# Mutating a minibinder against a DUF4974 domain-containing protein

The target is a DUF4974 domain-containing protein from Flavobacteriales, and the sequence used here may be a single domain of it.

Target sequence: MEDILSNEKEEKFLNYWENRFTTIFKNNTSWTTLFLTVNKSTFPDSLNIETFCKKFMQDFNMKLTYKLDESDNEYDLTITR

Starting minibinder, 71 residues: DERDMNIGLKGPLFAYVNLEEADGIITVKVVVLRAEGKSRGEKLKKYRFKVYTEEEAERKIEKIKEKAEAQ

Co-folded model of the target and the binder:
Amino acid sequence: MEDILSNEKEEKFLNYWENRFTTIFKNNTSWTTLFLTVNKSTFPDSLNIETFCKKFMQDFNMKLTYKLDESDNEYDLTITR
Amino acid sequence: DERDMNIGLKGPLFAYVNLEEADGIITVKVVVLRAEGKSRGEKLKKYRFKVYTEEEAERKIEKIKEKAEAQ
């Protein structure tokens, strides 16, 4: 591991979002499209939005798209099942 | 502590609500959207405010829903 601090930060971030998506799906069982946001400043330097979306699309077998909302410095996520 | 909700409103409207509680303050974000078929909806209005109780948050969210549905 060449960047232990960055790796730990990325791992914590991905674990947080895995749990958050799990909770969202648990609480929203009858849906085809959901919206949520992710503050861009919470992203670790080693992880971009494209990689984030690719991982969670695979992990949750869902369609996940994003749009940058520069006014709030956040990604607007759209989840489709 | 965060909570994310998508709340159906009248017709094609719905609201995304996020509540984040930290240090006795609840920060509430509400985004009112119009669904457009299967794709992402159009954002119509955004609200962000801070309150001290869930009851106050719920009252303000309800007023936002009423205003959106009156349009």
């Amino acid at each position: 591991m060449e960047d232990i601090l960055s790796n730990e930060k990325e791992e914590k971030f991905l674990n947080y979002w895995e749990n958050r998506f799990t909770t969202i799906f648990k609480n929203n069982t009858s849906w085809t499209t959901l919206f949520l946001t992710v503050n861009k400043s919470t992203f670790p330097d080693s992880l971009n939005i494209e990689t984030f979306c690719k991982k969670f699309m695979q992990d949750f077998n869902m369609k996940l798209t994003y749009k940058l909302d520069e006014s709030d410095n956040e990604y607007d996520l759209t989840i489709t099942r | 502590d965060e909570r994310d909700m998508n709340i159906g409103l009248k017709g094609p409207l719905f609201a995304y609500v996020n509540l984040e509680e930290a240090d006795g303050i609840i920060t509430v974000k509400v985004v009112v959207l119009r669904a457009e078929g299967k794709s992402r909806g159009e954002k119509l209005k955004k609200y962000r405010f801070k309150v001290y109780t869930e009851e106050e948050a719920e009252r303000k969210i309800e007023k936002i829903k009423e205003k959106a549905e009156a349009q």

The site lies mainly on the target's strands. One stretch runs from Thr33 to Thr37 and includes the hydrophobic Leu34, Phe35 and Leu36. The site also takes in helical residues (Tyr16, Arg20, Ile24), an acidic patch (Asp69, Asp72, Glu74, Asp76), and the polar Lys63, Thr78 and Thr80.

Each variant is compared with the reference, meaning the best design so far, beginning with the starting sequence. All structures and binding effects here are computed, and would need testing by experiment.

1. Mutating Glu2 to Val, in the binder's first strand, is predicted to be beneficial. Glutamate forms a hydrogen bond to target Tyr16 and a salt bridge with target Arg20, whereas valine simply rests against Arg20. Exposed polar pairs compete with water, so a nonpolar contact may be worth more here. This variant becomes the reference.

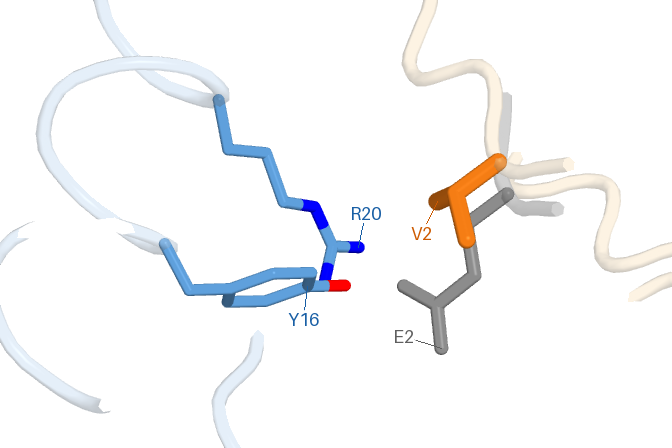
Glu2 to Val beside target Tyr16 and Arg20, with the old side chain in gray, the new one in orange and target residues in blue. In every panel, a dashed line is a polar contact in that particular model; the discussion ignores those that don't recur across predictions.

2. Ile7 to Glu, in the same strand, is predicted to be neutral. Isoleucine only grazes target Trp31 and glutamate finds no lasting partner, so there seems to be little at stake. The reference keeps Ile7.

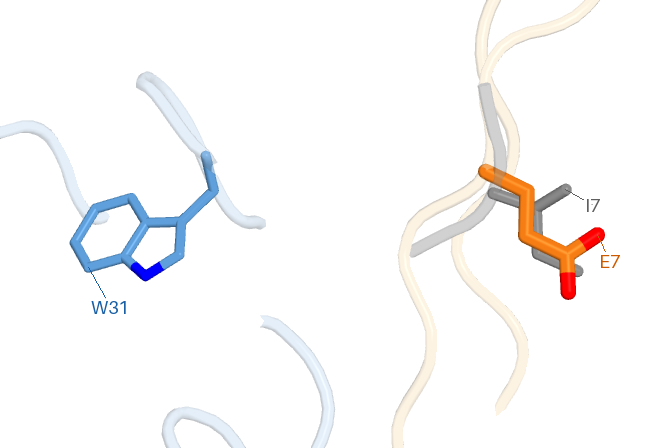
Ile7 to Glu, with target Trp31.

3. For Asp4 to Ala, also in the first strand, the predicted effect is strongly negative. Aspartate pairs with target Arg20 and lies against target Ile24. With alanine, the binder cannot be placed reliably on the target, which suggests that these contacts help anchor it. Asp4 stays.

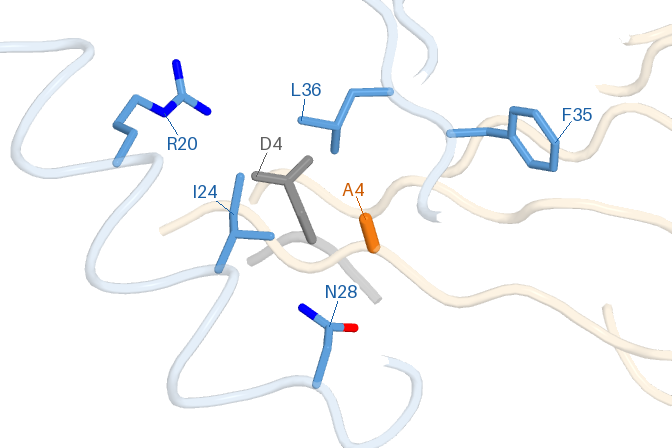
Asp4 to Ala, with target Arg20, Ile24, Asn28, Phe35 and Leu36.

4. Changing first-strand Gly8 to Ala is expected to make little difference. Neither residue holds a contact with the target, so the extra methyl group apparently has nothing to engage. The reference is unchanged.

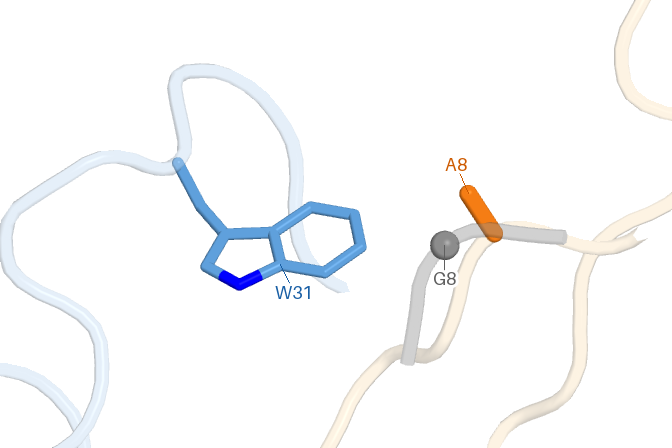
Gly8 to Ala, with target Trp31.

5. Glu20 to Gln, Leu33 to Phe and Arg48 to Lys, in the binder's second, third and fourth strands, are together predicted to be deleterious. Positions 20 and 48 lose faint contacts with target Arg20 and Glu74, respectively, while phenylalanine meets target Phe35 as leucine does. Binder Arg40 gains a salt bridge to target Asp76, but evidently this does not compensate. No single mutation can be blamed, and none is kept.

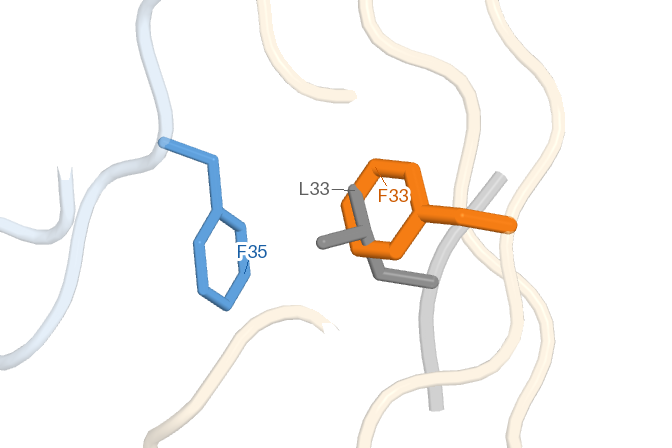
Leu33 to Phe, with target Phe35.

6. Binder Tyr16 to Phe, in the second strand, is expected to hurt. Both rings sit against target Phe35 and Leu36, and binder Asp4 even gains a contact with Leu36. The hydroxyl seems to matter, though the contacts do not show why. Tyrosine is retained.

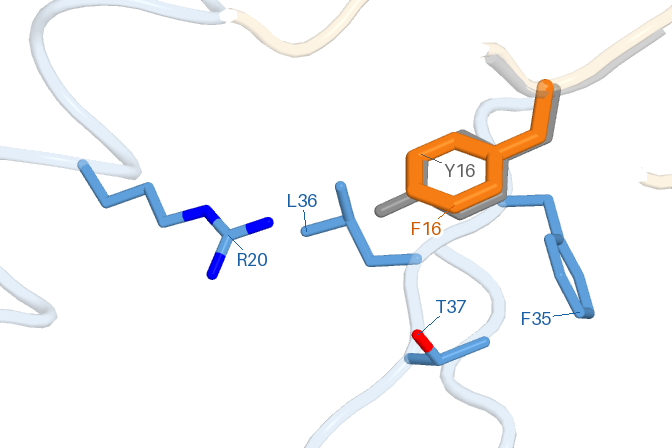
Binder Tyr16 to Phe, with target Arg20, Phe35, Leu36 and Thr37.

7. Combining Asp4 to Leu with the second-strand mutations Phe14 to Ile and Tyr16 to Phe has a strongly negative predicted effect. In the reference, Asp4 pairs with target Arg20 and both rings touch target Phe35, but the variant yields no dependable model of the complex. The result fits the earlier losses at positions 4 and 16, although the share of each mutation is unknown. All three are discarded.

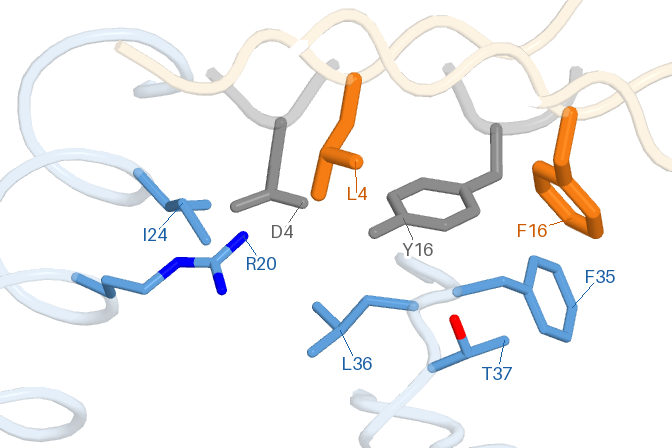
Binder Asp4 to Leu and Tyr16 to Phe, with target Arg20, Ile24, Phe35, Leu36 and Thr37.

8. Ser39 to Asp, in a binder loop, is expected to help. Serine brushes target Thr33 and Thr78, while aspartate has no stable partner. The benefit may be indirect, since binder Arg40 gains a hydrogen bond to target Thr33 and binder Asp4 now reaches target Leu36. Asp39 joins the reference.

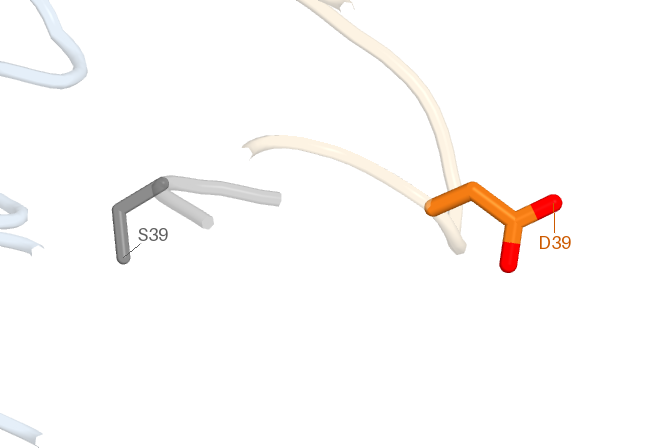
Ser39 to Asp, with the old binder overlaid on the new pose and no target residue near enough to draw.

9. Replacing second-strand Phe14 with His is predicted to be deleterious. Phenylalanine lies against target Thr33 and Phe35, while histidine only skims target Thr33 and Leu34. The smaller, more polar ring probably covers this surface less well. Phe14 remains.

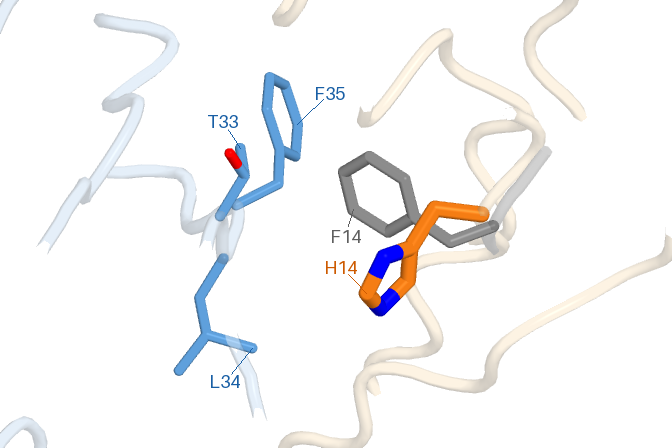
Phe14 to His, with target Thr33, Leu34 and Phe35.

10. In the fourth strand, Gly41 to Val is predicted to be highly beneficial. Glycine offers the target no lasting contact, whereas valine packs against target Phe35. Valine also favors strands, so it may both cover the ring and steady the backbone. Nearby, binder Lys38 gains a backbone hydrogen bond to target Thr33, and binder Asp39 a salt bridge with target Lys63, while the contacts gained in variant 8 disappear. This is the new reference.

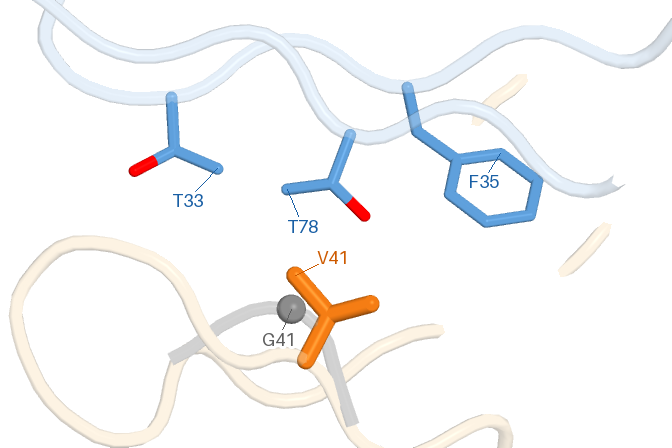
Gly41 to Val, with target Thr33, Phe35 and Thr78.

11. The predicted effect of Val2 to Gln is negative. Valine now only lightly touches target Tyr16 and Arg20, and glutamine hydrogen-bonds to Arg20. As with glutamate, a polar link seems worth less than valine's nonpolar surface or its preference for strands. Val2 is kept.

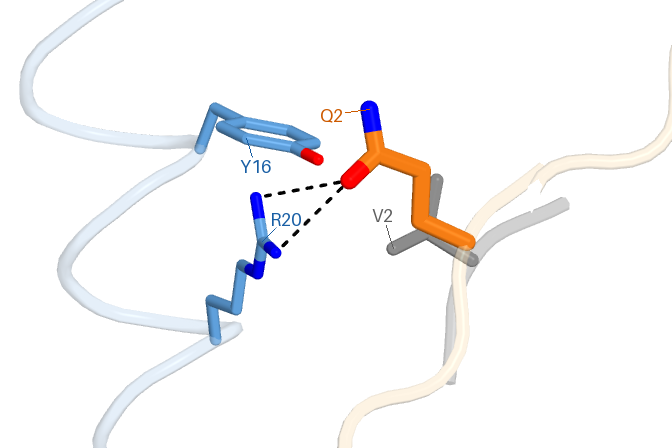
Val2 to Gln, with target Tyr16 and Arg20.

12. Ala35 to Lys, in the binder's third strand, is expected to hurt. Alanine has no regular partner, while lysine hydrogen-bonds to target Thr32 and leans on target Thr33. These added contacts do not explain the loss. The reference stands.

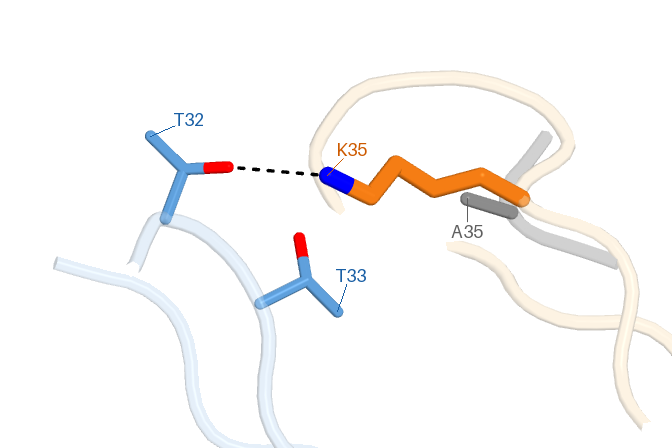
Ala35 to Lys, with target Thr32 and Thr33.

13. When Ala35 to Lys is combined with Lys43 to Val in the fourth strand and Glu69 to Ile in the binder's helix, the predicted effect is positive. Lys35 again bonds to target Thr32, and Ile69 makes no lasting target contact. Position 43 still touches target Phe35 but gives up salt bridges to target Asp69 and Asp76. Meanwhile, binder Lys46 gains bridges to target Glu74 and Asp76, and binder Glu20 gains one to target Arg20. Since Lys35 alone is unfavorable, the gain probably involves Val43, Ile69 or both, but neither is tested separately. All three enter the reference.

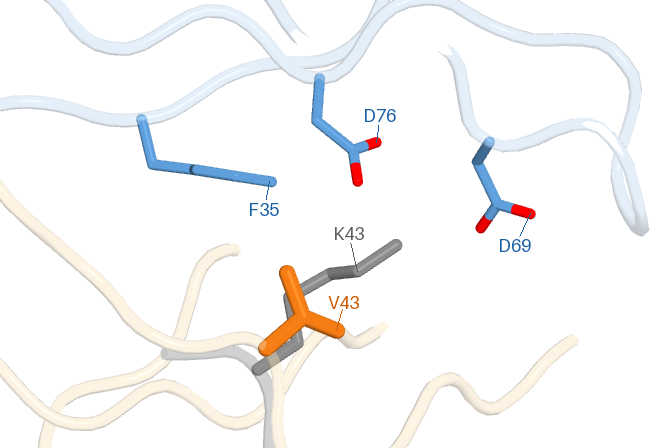
Lys43 to Val, with target Phe35, Asp69 and Asp76.

14. Binder Tyr16 to Ser is predicted to be deleterious. Serine still touches target Phe35 and hydrogen-bonds to its backbone, but loses target Leu36, and binder Phe14 comes away from Phe35. Together with variant 6, this suggests that both ring and hydroxyl contribute. Tyrosine stays.

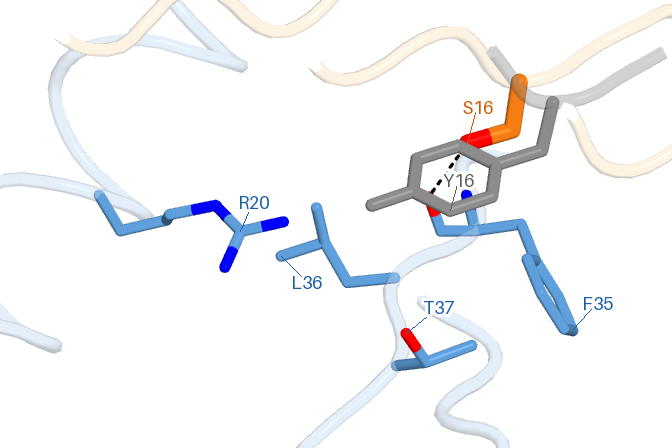
Binder Tyr16 to Ser, with target Arg20, Phe35, Leu36 and Thr37.

15. For Gly8 to Pro, the predicted effect is negligible. Unlike glycine, proline reaches target Trp31, and binder Val41 picks up target Thr78, but these contacts appear to bring little net gain. The reference keeps Gly8.

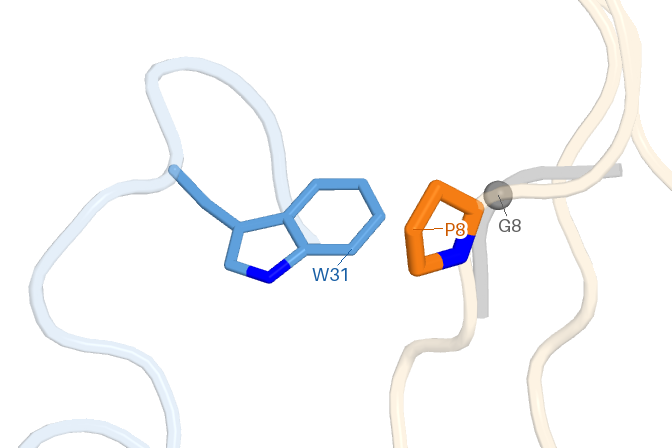
Gly8 to Pro, with target Trp31.

16. Third-strand Lys29 to Arg, with the loop mutations Lys38 to Tyr and Asp39 to Tyr, is expected to hurt badly. Position 29 keeps its salt bridge to target Glu74 but loses a hydrogen bond to target Thr37. Position 38 loses its backbone bond to target Thr33. Tyr39 still meets target Lys63, but without aspartate's salt bridge to it or hydrogen bond to target Thr80. These polar losses may add up, though their shares cannot be separated. None of the mutations is adopted.

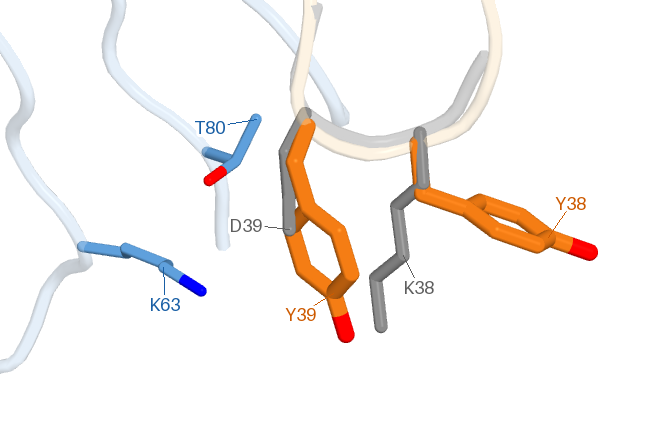
Asp39 to Tyr and Lys38 to Tyr, with target Lys63 and Thr80.

17. Asp39 to Thr is predicted to be neutral. Threonine rests against target Thr80 instead of bonding to it and to target Lys63. Binder Val41 gains target Thr78, while binder Lys35 loses its bond to target Thr32. The Lys63 salt bridge thus seems dispensable, although the reference retains Asp39.

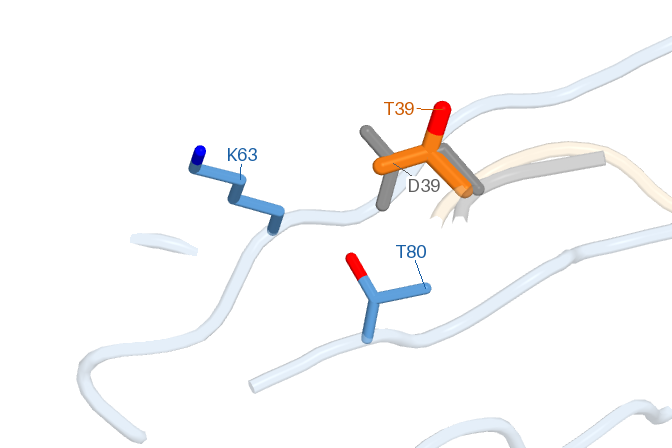
Asp39 to Thr, with target Lys63 and Thr80.

The best design overall is variant 13, which carries Glu2 to Val, Ala35 to Lys, Ser39 to Asp, Gly41 to Val, Lys43 to Val and Glu69 to Ile. It is predicted to be far better than the start, and its interface is modelled with confidence.

Final sequence: DVRDMNIGLKGPLFAYVNLEEADGIITVKVVVLRKEGKDRVEVLKKYRFKVYTEEEAERKIEKIKEKAIAQ

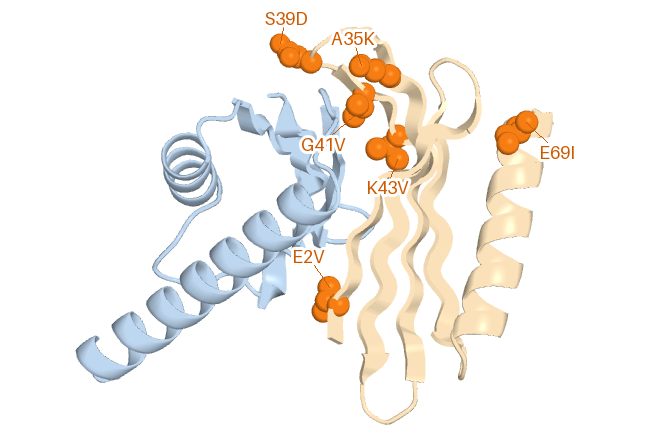
The final complex, with the target in pale blue, the binder in pale orange and side chains that differ from the start as orange spheres.

The predictions favor a binder that surrounds target Phe35 with hydrophobic side chains: aromatic Phe14 and Tyr16, and aliphatic Val31, Leu33, Val41 and Val43. Among single mutations, valine at 41 brings the largest predicted gain. Toward the target's helical residues, they favor aspartate at binder position 4, paired with target Arg20, and valine over glutamate or glutamine at position 2.

Around this core, binder Asn6 bonds to the backbone of target Phe35, and the binder's basic Lys29, Lys46 and Arg48 meet the acidic patch, though none of these is tested alone. Loop position 39 accepts aspartate or threonine, and positions 7 and 8 tolerate the changes tried. The predictions argue against removing binder Asp4, shrinking binder Phe14 or Tyr16, combining Arg29 with tyrosines at 38 and 39, or counting on an extra hydrogen bond alone to improve a design.